Client: My target is an SRPBCC domain-containing protein from Glutamicibacter: MTRIDTTERMLNAVPERVYEALTDGAALQAWLPPAGMRAEFLALDPRPGGSFHMILHYPPGQAGLGKSTATTDEVVGHYTELVPHERVVLDVHFVNPDGSHTEAMTMSFDIALAANGTLVNFSAENPPASISASDHHVGMSQSLEQLAEYLIAQAERERG

The starting design is a 64-residue minibinder: MTEREKKRNEIYEIYQPVRSFSRFLREELKKGNVGEGEEKEIKEIIDVLQEILLVLLRMIDKLM

Computed backbone of the complex, before any changes:
């Protein structure tokens, strides 16, 4: 039986801004990587069937934790569904040290306008069994916290 | 399997077919397989399904 890891957060931004942050490379680099990590995109094409290819780099003090090499996690996949301002879905694989791919993990972001902000749900279906549910939930929640901070900072920069 | 894990799995078993139905309806709209007078009603159904999915995900989250 497959597992789903899921978390949500209320954001102080309109759905259009949230959707932009889910599909823009500079935004994704700023908020998606777990704290202390850095994202490098080798391909990012946010349209149905478009490529998603990301390298996550561990900081020097955490060498040996990588899922692909000692210092990196390599994530490859593609977008399966994009509904503007509402939903982004990807199927992704981690690349193992021997070059094989894990089974597909489906990442979903769902956006819903609420009375006091915008609700975003981040879900991951069928994550690799080697990733504990509690650790993954913490990491996914950290990403949404960083998204909230990114959107506040972006709004402040636009006001000048 | 713990009681929390059993409950989470039960909710996930409900979540999956609802998600599949929502995806099916969205695809039928894109293909134009819906009668002209029915597009609005199908979009409203999709909106309700989305709300249901988010509730189910919230229930799963609370059992993590």
């Amino acid at each position: 039986m497959t597992r789903i890891d899921t978390t949500e957060r209320m954001l102080n931004a309109v759905p259009e801004r949230v959707y932009e942050a889910l599909t823009d490379g500079a935004a994704l680099q700023a908020w998606l990587p777990p704290a202390g990590m850095r994202a490098e995109f080798l391909a990012l094409d946010p349209r149905p069937g478009g490529s998603f290819h990301m390298i996550l780099h561990y900081p020097p003090g955490q060498a040996g934790l990588g899922k692909s090499t000692a210092t990196t996690d390599e994530v490859v996949g593609h977008y399966t569904e994009l509904v503007p301002h509402e939903r982004v879905v990807l199927d992704v694989h981690f690349v193992n040290p021997d070059g094989s791919h894990t089974e597909a993990m489906t990442m979903s972001f769902d956006i819903a306008l609420a009375a006091n902000g915008t609700l975003v749900n981040f879900s991951a279906e069928n994550p690799p069994a080697s990733i504990s549910a509690s650790d993954h939930h913490v990491g996914m929640s950290q990403s949404l916290e960083q998204l909230a901070e990114y959107l506040i900072a972006q709004a402040e920069r636009e006001r000048g | 399997m713990t009681e929390r894990e059993k409950k989470r799995n039960e909710i996930y078993e409900i979540y999956q077919p609802v998600r599949s139905f929502s995806r099916f309806l969205r695809e039928e709209l894109k293909k134009g397989n819906v009668g002209e007078g029915e597009e609005k009603e199908i979009k409203e159904i999709i909106d309700v399904l989305q709300e249901i999915l988010l509730v189910l995900l919230r229930m799963i989250d609370k059992l993590m």

How does it sit on the target?

Consultant: Two helices lie across the target's strands. On the first, binder Y12 and Y15 rest against target I4, while binder R19 forms a salt bridge with target E125, and binder R26 with target E81 and E86. On the second, binder L57, I60 and D61 gather around target T6, and binder R58 pairs with target E8. All structures and binding changes here are computed predictions, not laboratory measurements.

Client: Each trial is compared with the baseline, the best design so far. What does the binder substitution L57W do?

Consultant: The predicted effect is strongly negative. Leucine fits against target T6 and N121, whereas the tryptophan variant has no reliable placement. The large ring probably cannot fit the same space.

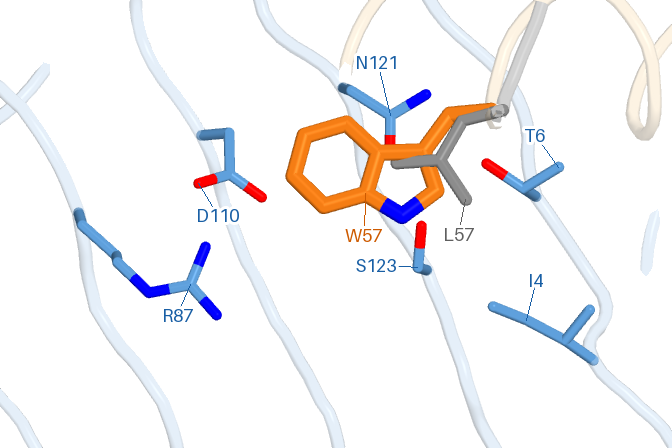
L57W overlaid on the baseline pose, with the old side chain gray, the new one orange and target residues, including T6 and N121, blue. Each close-up shows one of several predicted models, with close polar atoms joined by dashes; the text counts only contacts that most of the models share.

Client: And I60V?

Consultant: It has a large negative predicted effect. Isoleucine touches target I4 and T6; with valine, the binder's position becomes uncertain. Being one carbon smaller, valine may fall short of that surface.

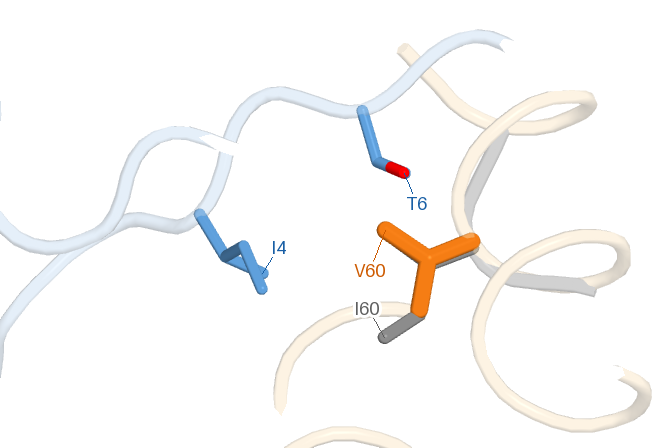
I60V on the baseline pose, beside target I4 and T6.

Client: What about R58L?

Consultant: The predicted effect is negative. Arginine's salt bridge to target E8 disappears, leucine finds no lasting partner, and the binder sits differently. The charge pair may help align the second helix.

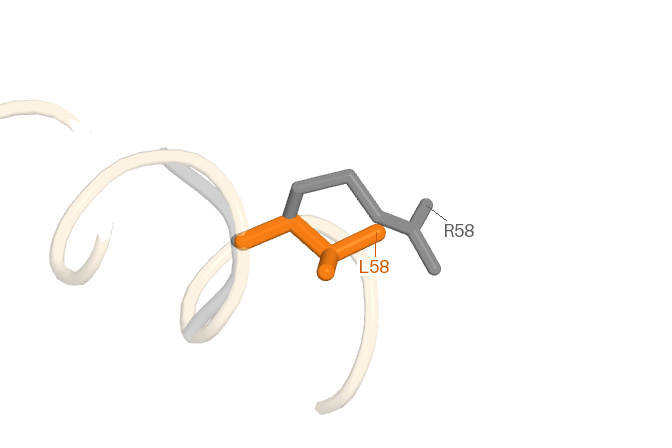
R58L, with the old binder overlaid on the new pose.

Client: How does N9Q fare, in the first helix?

Consultant: Its predicted effect is positive, and it joins the baseline. Both amides lie against target M1. Elsewhere, binder R23 gains a hydrogen bond to the backbone of target T80, and binder M64 loses contact with target D5. The longer side chain may let the helix settle differently, though its own contact doesn't explain the gain.

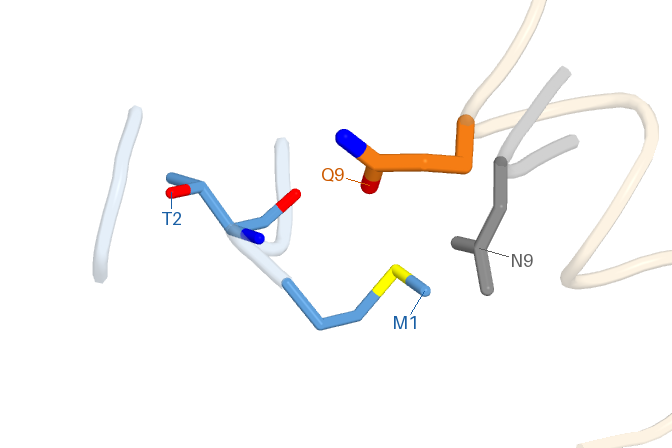
N9Q beside target M1 and T2.

Client: What happens with V34L?

Consultant: The predicted effect is neutral, so the baseline keeps valine. Neither side chain steadily contacts the target from this loop between the helices.

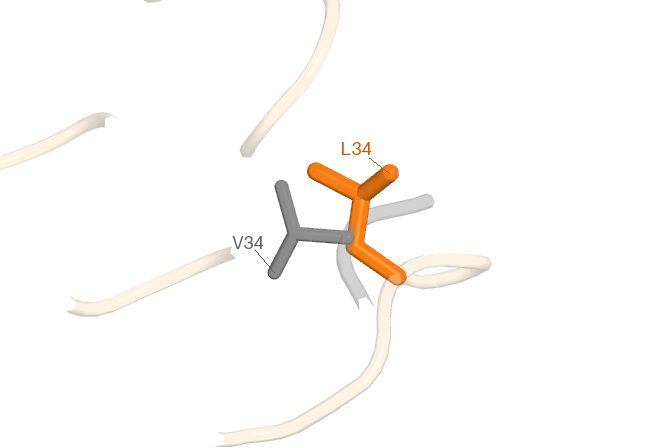
A close-up of V34L.

Client: And L57S?

Consultant: Strongly negative, in the prediction. The baseline's leucine leans on target N121, and with serine no dependable pose emerges. Taken with tryptophan, this suggests a need for moderate, nonpolar bulk.

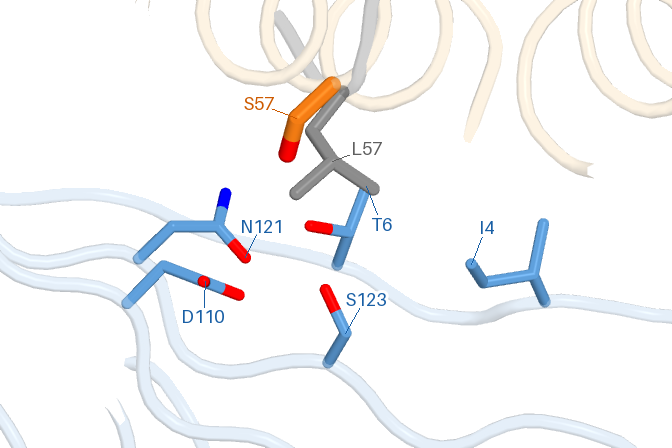
L57S on the baseline pose, near target T6 and N121.

Client: What does D61Q do?

Consultant: The predicted effect is large and negative. Aspartate touches target T6 and hydrogen-bonds to target H137, while the glutamine variant cannot be placed reliably. Glutamine can also hydrogen-bond, so aspartate's charge or shorter reach may matter.

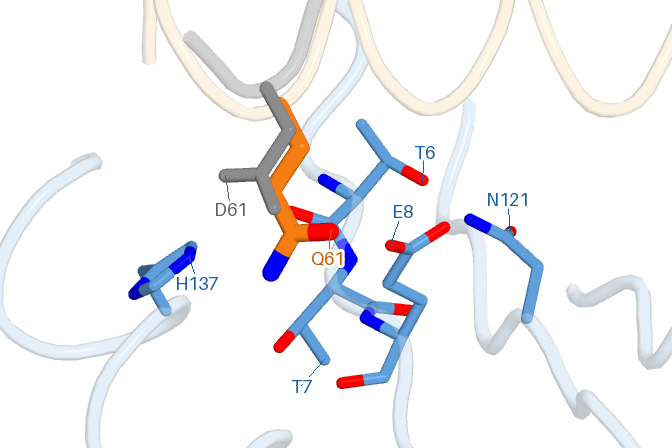
D61Q on the baseline pose, near target T6 and H137.

Client: How about R58F?

Consultant: This trial's predicted effect is strongly negative. Arginine lies along target E8 and complements its charge; phenylalanine leaves the pose unresolved. As with leucine, a hydrophobic side chain seems a poor replacement for the salt bridge.

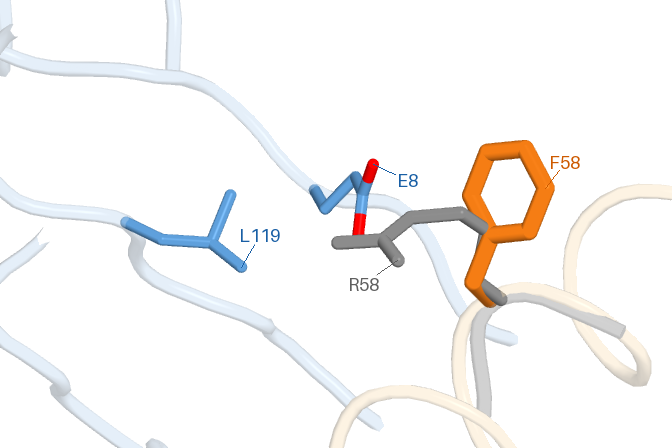
R58F on the baseline pose, beside target E8 and L119.

Client: And D61Y?

Consultant: A large negative effect is predicted. Aspartate's contacts with target T6 and H137 give way to an uncertain placement. Tyrosine lacks the charge, and its ring probably holds the hydroxyl too far out to mimic aspartate.

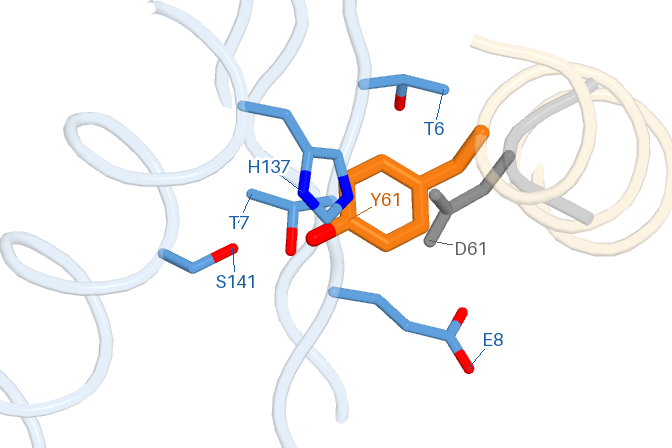
D61Y on the baseline pose, near target T6, H137 and S141.

Client: What comes of Y12I?

Consultant: The predicted effect is positive, so the baseline now carries N9Q and Y12I. Isoleucine keeps tyrosine's packing against target T2 and I4 but gives up its contact and hydrogen bond with target E125. Binder Q16 now bonds to that glutamate, and binder Q50 to target R87. These gains may outweigh two apparent costs: binder I60 leaves target I4, and binder R26 nears the similarly charged target R87.

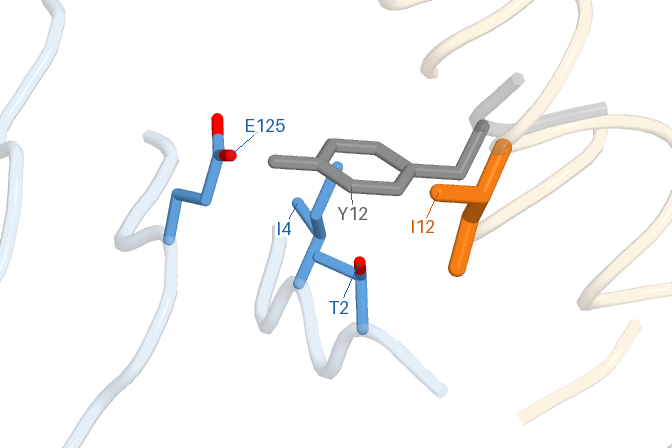
Y12I beside target T2, I4 and E125.

Client: What about Q16S?

Consultant: Its predicted effect is strongly negative. Glutamine hydrogen-bonds to target E125, which serine hardly reaches, and the bond from binder Q50 to target R87 also goes. Length appears to matter as well as polarity.

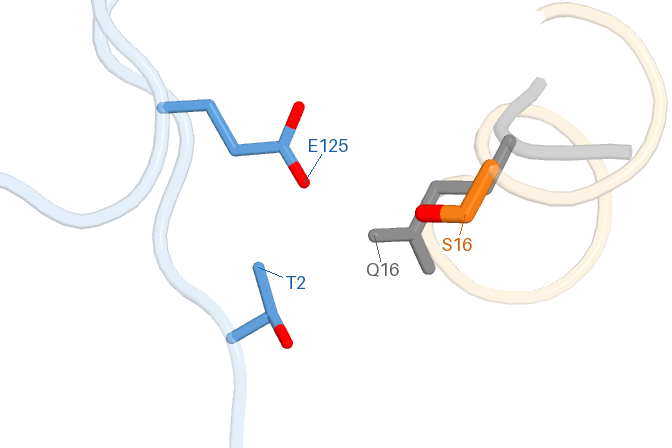
Q16S with target T2 and E125.

Client: How does D61V fare?

Consultant: The predicted effect is negative by a wide margin. Valine keeps contact with target T6 and adds target T7, but loses the hydrogen bond to target H137. Elsewhere, binder R58 gains target L119, while binder I12 and Q50 lose target T2 and R87, respectively. Extra packing apparently cannot repay the lost polar bonds.

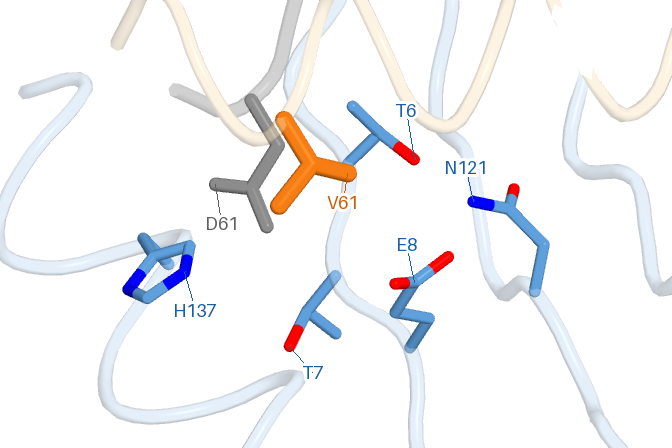
D61V near target T6, T7 and H137.

Client: And I12F?

Consultant: Here the predicted effect is strongly negative. Isoleucine covers target T2 and I4; with phenylalanine the binder shifts, and the ring meets target L113, A114 and A115. An aromatic ring may suit the original site poorly unless it has tyrosine's hydroxyl to engage target E125.

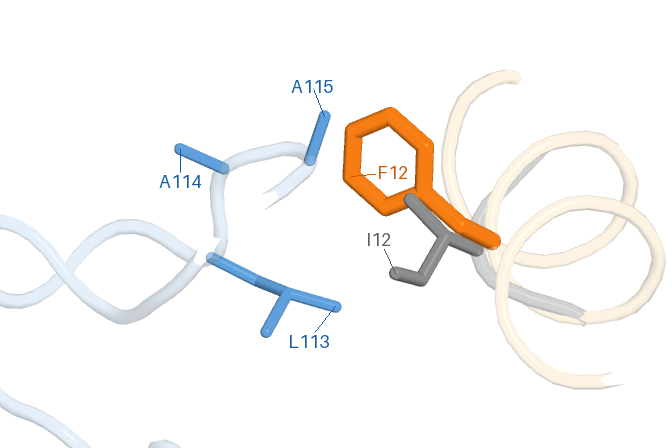
I12F with the old binder overlaid on the new pose, beside target L113, A114 and A115.

Client: What does L54P do?

Consultant: It brings a large negative predicted effect. Leucine only grazes target D110, A112 and N121, while proline meets target H85 in a different pose. Proline lacks a backbone amide hydrogen, so it likely disturbs the second helix.

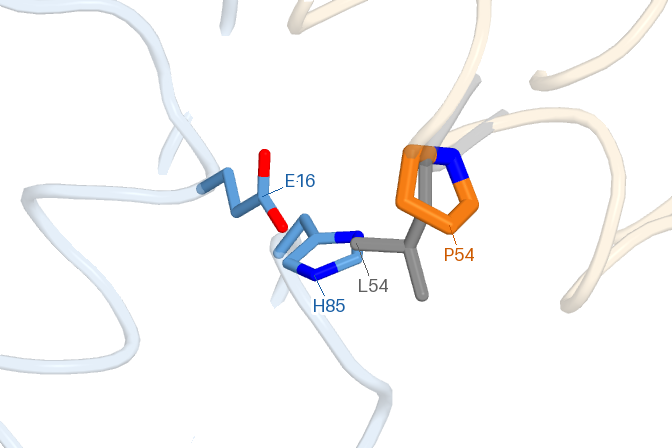
L54P with the old binder overlaid on the new pose, near target E16 and H85.

Client: How about L57D?

Consultant: The predicted effect is sharply negative. Leucine sits against target T6 and N121. With aspartate the binder relocates, putting that residue against target V14, P15 and the like-charged E16, with hydrogen bonds to target H85 and the backbone of target E16. Burying a charge at the original site is probably costly.

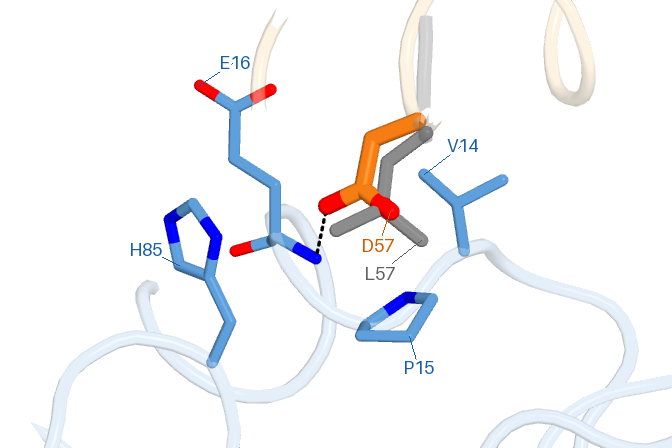
L57D with the old binder overlaid on the new pose, near target V14, P15, E16 and H85.

Client: And R23K, in the first helix?

Consultant: Essentially no change is predicted, and arginine stays. Its hydrogen bond to the backbone of target T80 is lost, as lysine merely brushes target T80 and E81. That bond seems dispensable, at least when the positive charge remains.

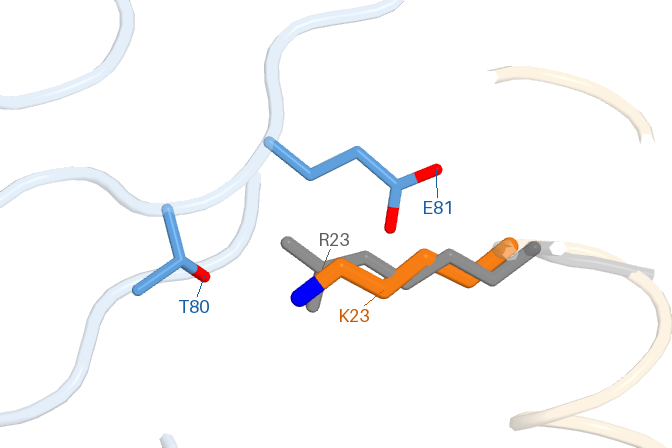
R23K beside target T80 and E81.

Client: What happens with D61L?

Consultant: The predicted effect is strongly negative. Aspartate engages target T6 and H137, whereas the leucine variant finds no convincing placement. Like valine, leucine has no side-chain group to bond with the histidine, which may be the reason.

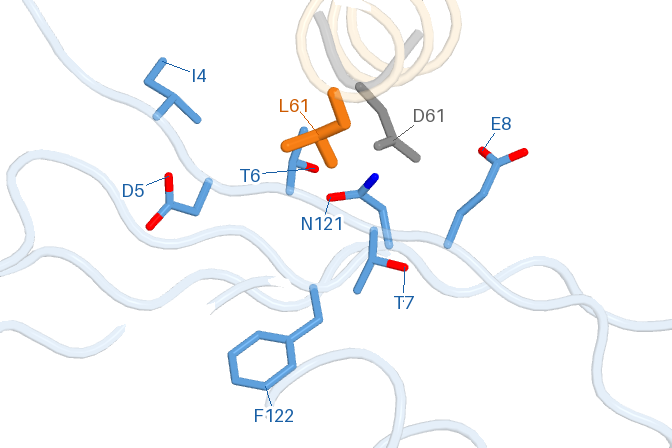
D61L on the baseline pose, near target T6, T7 and N121.

Client: Which design comes out best overall?

Consultant: The one carrying N9Q and Y12I, whose predicted binding is far better than the starting design's: MTEREKKRQEIIEIYQPVRSFSRFLREELKKGNVGEGEEKEIKEIIDVLQEILLVLLRMIDKLM

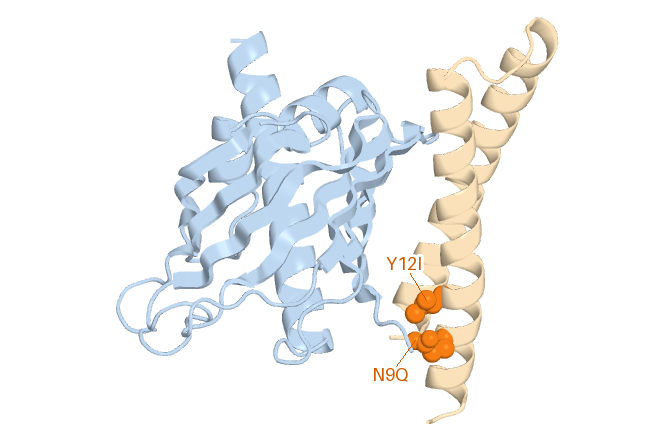
The final complex, with the target pale blue, the binder pale orange, and the N9Q and Y12I side chains as orange spheres.

Client: So what does this target want from a binder?

Consultant: The predictions favor closely fitted aliphatic side chains over the target's strands: binder I12 against target T2 and I4, binder L57 against target T6 and N121, and binder I60 against target T6. Around them, they favor polar groups of suitable length and charge: binder Q9 by target M1 and T2, binder Q16 reaching target E125, binder R58 paired with target E8, and binder D61 bonded to target H137. Binder R19, R26 and Q50 add polar contacts, though no substitution tests them.

They disfavor much larger, small polar or acidic replacements at binder position 57, shorter side chains at 16 and 60, hydrophobic ones at 58, phenylalanine at 12 and proline at 54. Every replacement tried for binder D61 is costly, even polar glutamine. Conservative substitutions at binder positions 23 and 34 are tolerated but bring no predicted gain.